# Side-chain preferences at a nanobody interface with a Paenibacillus diamine N-acetyltransferase

The target was a diamine N-acetyltransferase from Paenibacillus, possibly a single domain of it, with the sequence: MLITSQNIDLRPTGLQDLGFVLAAEQDEHNCRYVGQWSREKHAAAIFDEDILHLIIQDKTGQPAGYVIITGLQDPNLCTCLLRIVLHTKGRGYGTAAVCMIREWIFRNTKTHRLWLDVKDFNLRARHVYEAAGFKVEGVLREAVKRGDSFDSMVIMSILRQEYEEQLY

The starting binder was a nanobody (VHH) with the sequence: QLQLVESGGGLVQAGGSMRLSCAASGSGSASSDGWHRQAPGKQRELVAAIKDGRTRYDDSVKGRFTISRDNTKNTVYLQMNSLKVEDTAVYYCARDDFGNEGNDYWGQGTQVTVSS

Predicted starting complex, target first:
């Protein structure tokens, strides 16, 4: 599977990519927004048919980030955009990846609801998701412990009929 | 807190069979169960996984190993047939919660030694 655009491609993550994946999620500019998974957990996710684990790569073939999507086999047809993590920032790759994933999910699966959560203080990501058509459903107040503090998560989603209305 | 305890390991001759068990106790999110193994000097590798009745296997064990789950006993099994010397490793059961902040849980490991 390969999802292509003018600026980036999305390809399946292999075991050989896990060094890059771990470094990207542990980076000081990412770790406050995303949980820390073991190498073994990432490997298990690659195996799982319910999960899509993808590398974001630029047109030269260099890894620029990764994406995790879960719930491909969910009986309620709810698919989660679990993570988008960028190593290469400031190039619009996050926005491109969100749009590419939205398109692929609604065109290639039976998904009714594509959803995500995002830390309430991650204003850049929230703006990207709103621009891609995601709507706020609510807030999980102080749901994630981070050291001695607690983070709130904003829940956002887009429904199949909303996606289809935007297509005309 | 969810705890995982492996049993069933030991010494077996090549060509033989062995069944590992992983009993779970305590509370925690259910998601995916798996068996991993670590041979001396190597990284821990996924061997088999089961989620919602769906199974996956590493190519090195396909056709020889079978993962299964008994929900009434909260126990996961690894049936290992046609064992080879290269299957010698410490075998760990794991349970993964694939939520963004989800935990993974590991057993202490059980030694499997396959002699020629």
């Amino acid at each position: 599977m390969l999802i292509t655009s003018q600026n980036i491609d999305l390809r399946p993550t292999g075991l050989q990519d896990l060094g890059f994946v771990l470094a990207a999620e542990q980076d000081e500019h990412n770790c406050r927004y995303v949980g820390q998974w073991s190498r073994e957990k990432h490997a298990a996710a690659i195996f799982d048919e319910d999960i899509l684990h993808l590398i974001i790569q630029d047109k030269t073939g260099q890894p620029a980030g990764y994406v995790i999507i879960t719930g491909l086999q969910d009986p309620n047809l709810c698919t989660c955009l679990l993570r988008i993590v960028l190593h290469t920032k400031g190039r619009g790759y996050g926005t491109a990846a969100v749009c590419m994933i939205r398109e692929w999910i609604f065109r290639n699966t039976k998904t009714h609801r594509l959803w995500l959560d995002v830390k309430d203080f991650n204003l850049r990501a929230r703006h990207v998701y709103e621009a891609a058509g995601f709507k706020v459903e609510g807030v999980l107040r102080e749901a994630v412990k981070r050291g001695d503090s607690f983070d709130s998560m904003v829940i956002m989603s887009i429904l199949r009929q909303e996606y289809e209305e935007q297509l005309y | 807190q969810l705890q995982l305890v492996e049993s069933g390991g030991g010494l077996v001759q090549a060509g033989g069979s062995m069944r590992l068990s992983c009993a779970a106790s305590g509370s925690g999110s259910a998601s995916s169960d798996g068996w991993h193994r670590q041979a001396p000097g190597k990284q821990r590798e996924l061997v088999a996984a089961i989620k919602d009745g769906r199974t996956r296997y590493d190519d090195s064990v396909k056709g020889r190993f079978t993962i299964s789950r008994d929900n009434t006993k909260n126990t996961v099994y690894l049936q290992m047939n046609s064992l080879k010397v290269e299957d010698t490793a410490v075998y760990y059961c794991a349970r993964d919660d694939f939520g963004n902040e989800g935990n993974d849980y590991w057993g202490q490991g059980t030694q499997v030694t396959v002699s020629s």

Residues are numbered sequentially along each chain, not by an antibody scheme. All structures and binding outcomes were computational estimates, and none was measured experimentally.

The site centred on a helix of the target and its flanking loops. The nanobody framework lay against target Arg39, Glu40, Ala44 and Phe47, while CDR2 faced the acidic loop of Asp48, Glu49 and Asp50. CDR3 covered target Trp37 and Lys41 and reached the strand carrying Leu82 and Arg83. Each trial made one swap in the parent, meaning the best design at that point, and was judged against it.

## The helix face and the acidic loop

The first trial, F98Q, replaced a CDR3 phenylalanine that rested against target Trp37, Lys41, Ala44, Ala45 and Ile51. The swap was predicted to impair binding. Gln98 hydrogen-bonded to target Asp48 but gave up the ring's packing, and the binder's backbone hydrogen bonds to Lys41 disappeared. A polar contact was probably poor compensation for leaving this largely nonpolar patch uncovered.

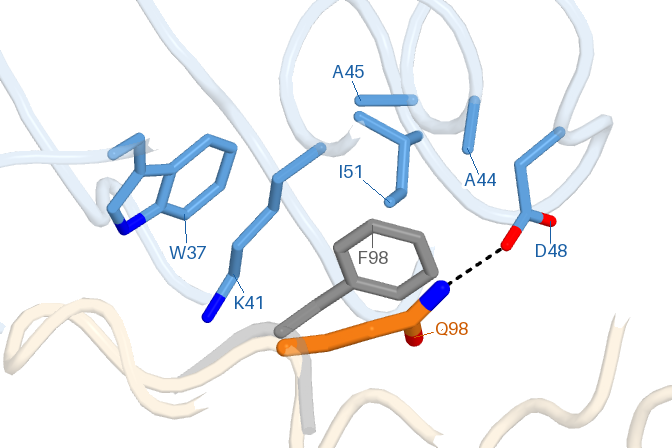
F98Q is shown with the old side chain in gray, the new one in orange, and target Trp37, Lys41, Ala44, Ala45, Asp48 and Ile51 in blue. Dashes in these pictures mark polar contacts in a single prediction; the discussion ignores those that don't recur across predictions.

In CDR2, K51Y exchanged a lysine that formed salt bridges with target Asp48 and Asp50. Predicted affinity decreased sharply. The variant could not be placed reliably on the target, so its contacts were unknown, although losing a positive charge beside the acidic loop was a plausible cause.

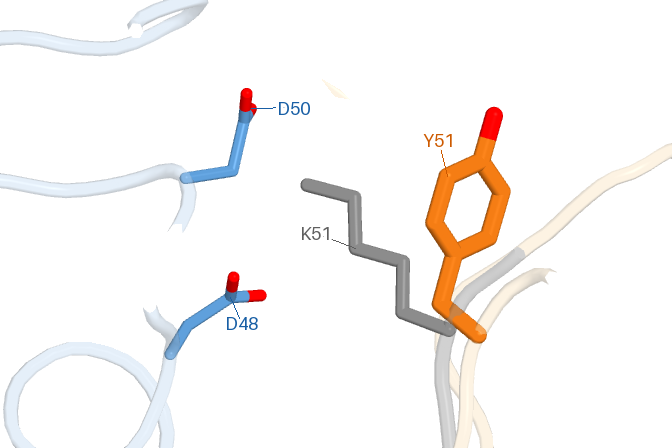
K51Y is overlaid on the parent's pose beside target Asp48 and Asp50.

## CDR1 and CDR2

A30G removed the methyl group from a CDR1 alanine that had no consistent contact with the target. This swap was predicted to be beneficial, and the variant became the parent. Gly30 also stayed clear of the target, and binder Arg44 lost its packing against Glu40, so the contacts did not explain the gain. Glycine may have allowed the loop a more comfortable conformation.

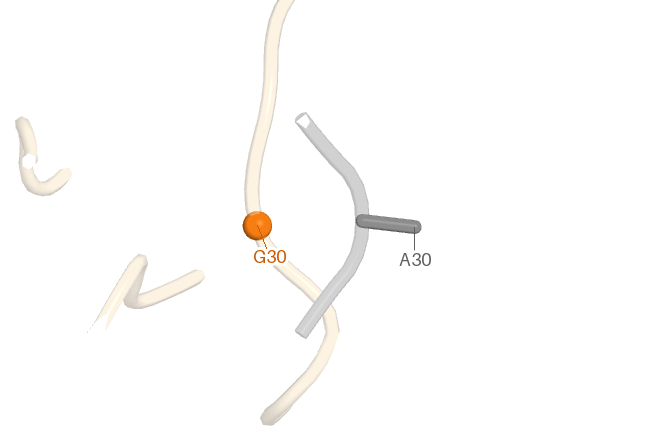
A30G is shown with no target residue near enough to be drawn.

K51N put a short, neutral amide in place of the lysine paired with target Asp48 and Asp50. The variant was predicted to bind far more weakly, and no dependable model of its complex emerged. That side chains as different as tyrosine and asparagine fared alike suggested that the missing charge mattered more than size.

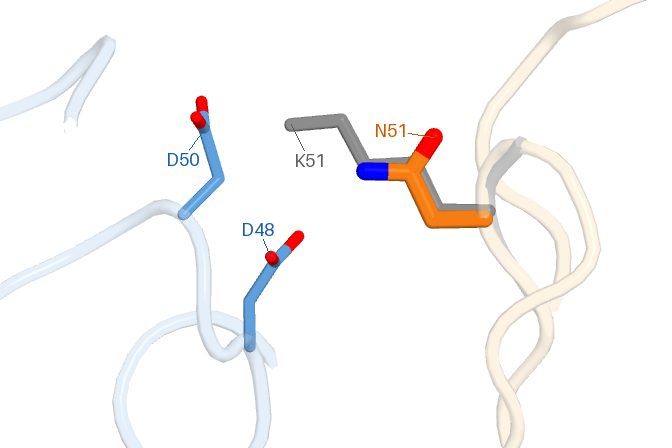
K51N is superimposed on the parent's pose with target Asp48 and Asp50.

## CDR3 at the target strand

Binder Asn100 hydrogen-bonded through its backbone to target Trp37 and Arg83, lay against Leu82 and Arg83, and made a further hydrogen bond to Arg83. Changing it with N100E was predicted to diminish binding. Glu100 lost these contacts and sat near target Asp117, where the like charges may have repelled each other.

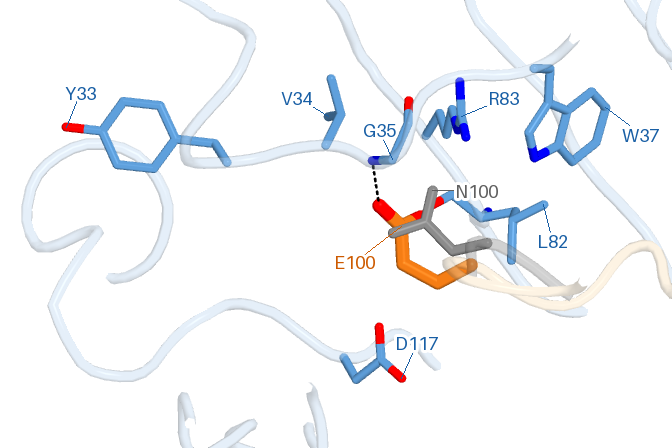
N100E is shown among target residues including Trp37, Leu82, Arg83 and Asp117.

N100T gave the same asparagine's place beside target Trp37, Leu82 and Arg83 to a small, branched alcohol. It was predicted to be deleterious. Thr100 instead touched and hydrogen-bonded to target Asp117, while hydrogen bonds from binder Gly99 to Trp37 and binder Asp104 to Ser38 were lost. Since threonine is neutral, the preference for asparagine probably involved shape and loop geometry.

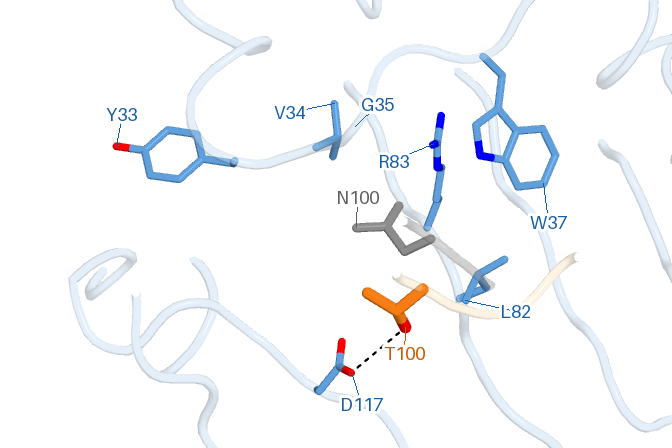
N100T appears with nearby target residues including Trp37, Leu82, Arg83 and Asp117.

## CDR1 beside the acidic loop

S32H enlarged a CDR1 serine that only grazed target Asp48. Predicted affinity decreased. His32 hydrogen-bonded to Asp48, but binder Lys51 lost its salt bridge to that residue, suggesting that the new contact had displaced a more valuable one.

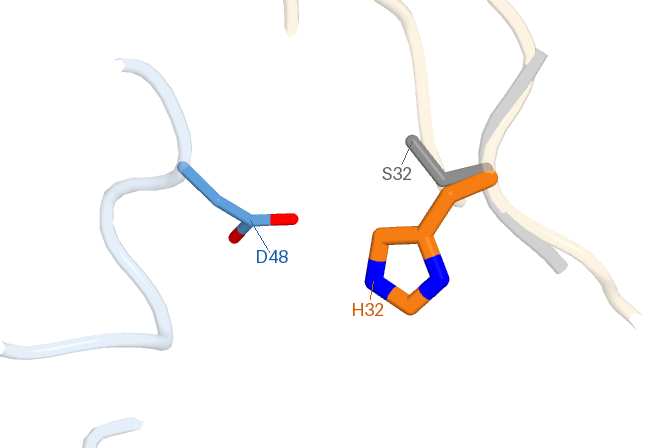
S32H is shown next to target Asp48.

## CDR3 around target Lys41

F98Q was tried again in the Gly30 parent, where the ring still covered the target patch from Trp37 to Ile51. The variant was predicted to bind more weakly. Gln98 made only glancing contacts, and new salt bridges from binder Asp96 and Asp97 to target Lys41 apparently could not replace the nonpolar packing.

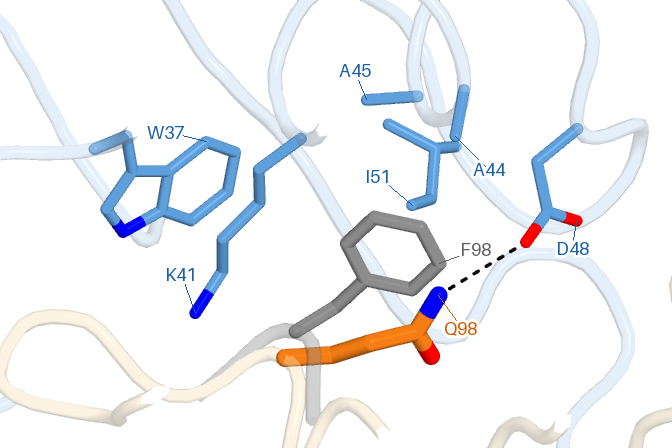
F98Q is shown with target Trp37, Lys41, Ala44, Ala45, Asp48 and Ile51.

G102D added an acidic side chain to a CDR3 glycine whose backbone hydrogen-bonded to target Lys41. The swap was predicted to be strongly deleterious. Asp102 scarcely reached the lysine, and binder Asn100 lost its backbone hydrogen bonds to Trp37 and Arg83. Glycine probably permitted a loop shape that aspartate could not keep.

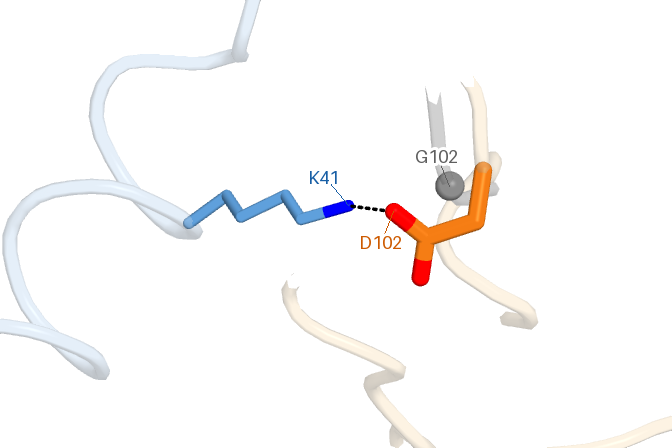
G102D is shown beside target Lys41.

With F98I, a branched aliphatic group replaced the ring lying on target Trp37, Lys41, Ala44, Ala45 and Ile51. A large decrease in predicted affinity followed. Ile98 merely brushed Lys41, which suggested that hydrophobicity was insufficient without the reach and flat face of a ring.

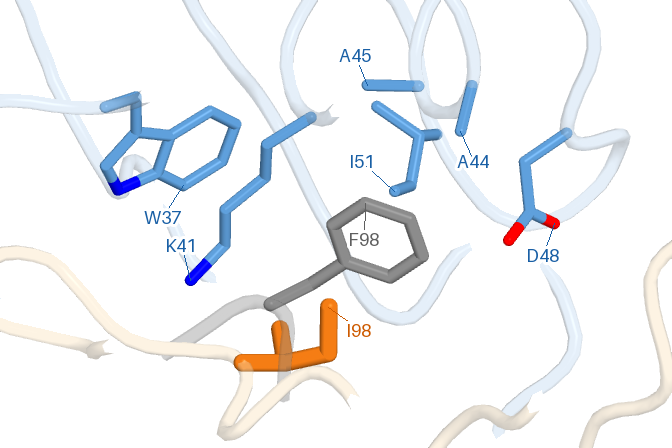
F98I is drawn with target Trp37, Lys41, Ala44, Ala45, Asp48 and Ile51.

F98Y added a hydroxyl to the ring occupying that same patch. It was predicted to impair binding. Tyr98 kept most of the packing but no longer met target Ala44. Elsewhere, binder Glu101 gained a salt bridge to Lys119, while binder Arg44 lost its backbone hydrogen bond to Arg39. Accommodating the hydroxyl may have shifted a close fit.

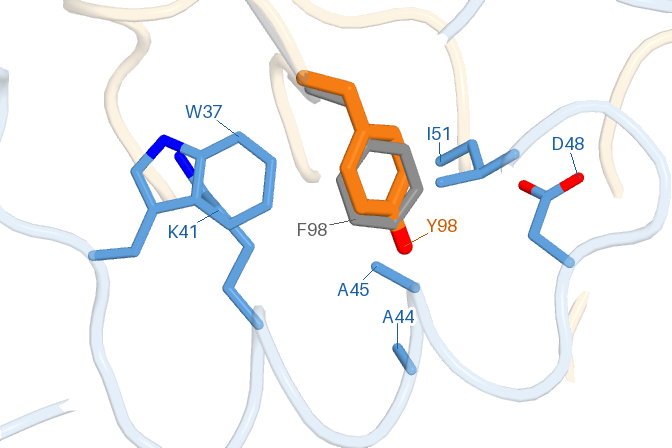
F98Y appears alongside target Trp37, Lys41, Ala44, Ala45, Asp48 and Ile51.

## Polar contacts of CDR2 and CDR3

K51R substituted arginine for the lysine bridging target Asp48 and Asp50. The swap was predicted to boost binding and was carried forward with A30G. Arg51 retained the salt bridges and also packed against Asp50. Its broad guanidinium group probably spanned the carboxylates better while supplying the charge that tyrosine and asparagine had lacked.

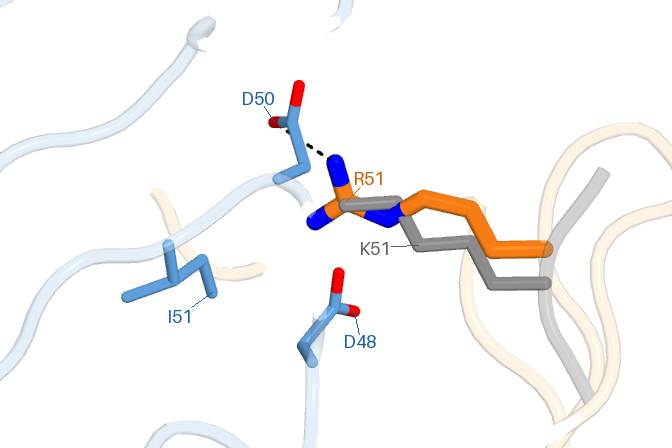
K51R is shown with target Asp48, Asp50 and Ile51.

In this new parent, N100E again replaced the asparagine engaging target Trp37, Leu82 and Arg83. Predicted affinity decreased. Glu100 made only marginal contact with Leu82, and binder Gly99 lost its backbone hydrogen bond to Trp37, consistent with a longer side chain unseating this part of CDR3.

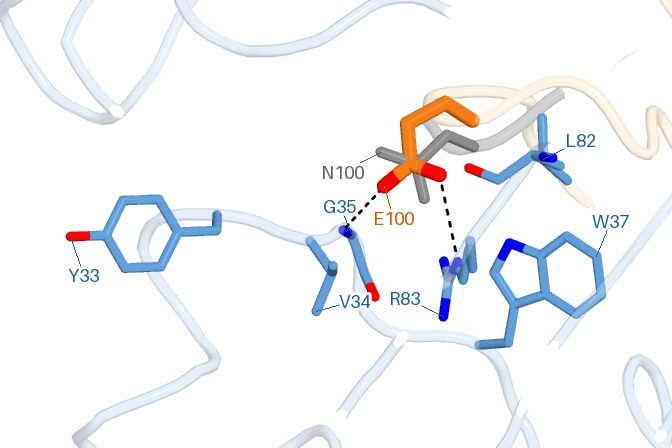
N100E is drawn with target residues including Trp37, Leu82 and Arg83.

D97N neutralised a CDR3 aspartate whose backbone hydrogen-bonded to target Lys41. It was predicted to diminish binding greatly. Asn97 kept that bond, and the only other change was new packing of binder Arg54 against Glu49, so the contacts left the result unexplained. Weaker electrostatic attraction to Lys41 was one possibility.

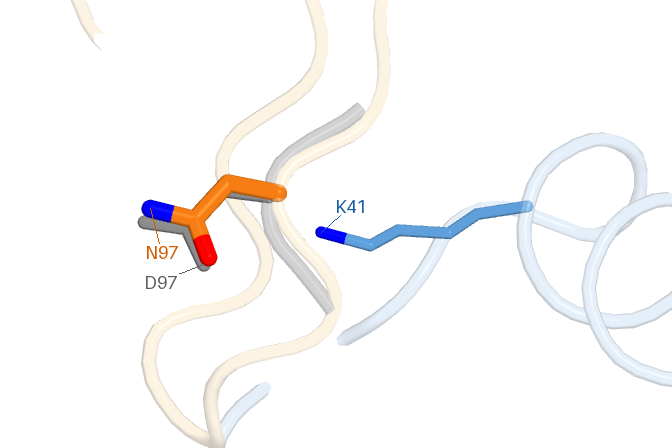
D97N is shown next to target Lys41.

R56N shortened a CDR2 arginine that hydrogen-bonded to the backbone of target Phe47 and leaned on Phe47 and Glu49. The variant was predicted to bind more tightly and became the parent. Asn56 preserved the hydrogen bond without the packing, and binder Arg54 gained a salt bridge to Asp48. The smaller, neutral residue may have let its neighbour approach the acidic loop.

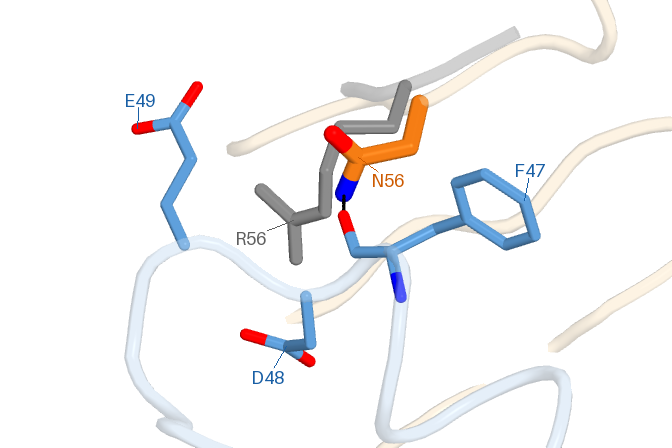
R56N is shown with target Phe47, Asp48 and Glu49.

N100E was then made in the Asn56 parent, where Asn100 hydrogen-bonded to target Trp37 and Arg83 and touched Leu82. The swap was predicted to impair binding severely. Glu100 formed a salt bridge with target Arg83 and a hydrogen bond to the Gly35 backbone, yet the backbone hydrogen bonds of binder residues 99 and 100 were lost. As with the earlier swaps here, the seating of the loop seemed to matter more than new side-chain contacts.

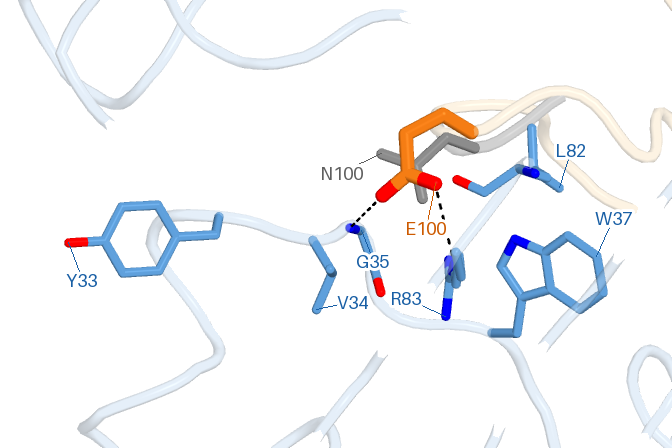
N100E appears with target residues including Gly35, Trp37, Leu82 and Arg83.

## The whole interface

The best design carried A30G/K51R/R56N and was predicted to bind far more tightly than the starting nanobody. Its sequence was: QLQLVESGGGLVQAGGSMRLSCAASGSGSGSSDGWHRQAPGKQRELVAAIRDGRTNYDDSVKGRFTISRDNTKNTVYLQMNSLKVEDTAVYYCARDDFGNEGNDYWGQGTQVTVSS

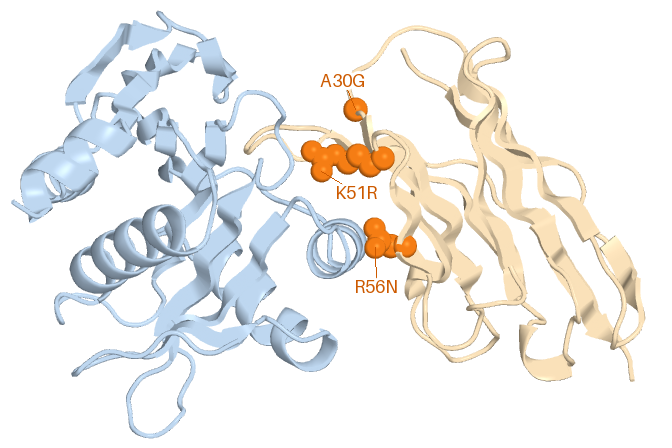
The final complex is shown with the target in pale blue, the binder in pale orange, and side chains that differ from the start as orange spheres.

In this confidently modelled complex, CDR3 covered the target's helix and nearby strand, and CDR2 held the acidic loop. Framework residues His36, Gln43, Arg44, Leu46 and Trp106 also met the helix, although none was varied.

Within CDR3, the predictions favored phenylalanine at binder position 98 for the nonpolar patch, asparagine at 100 beside target Trp37 and Arg83, and aspartate at 97 and glycine at 102 around target Lys41. In CDR2 they favored a positive charge at 51, preferably arginine, and asparagine over arginine at 56. Glycine was preferred to alanine at 30, outside the contact surface.

The swaps to avoid, on these predictions, were those that removed the charge at binder position 51 or 97, altered the ring at 98, or placed histidine at 32, glutamate or threonine at 100, or aspartate at 102. A new hydrogen bond or salt bridge did not raise predicted affinity when it came at the expense of the ring's packing, the CDR3 backbone contacts or the charge pairing with the acidic loop.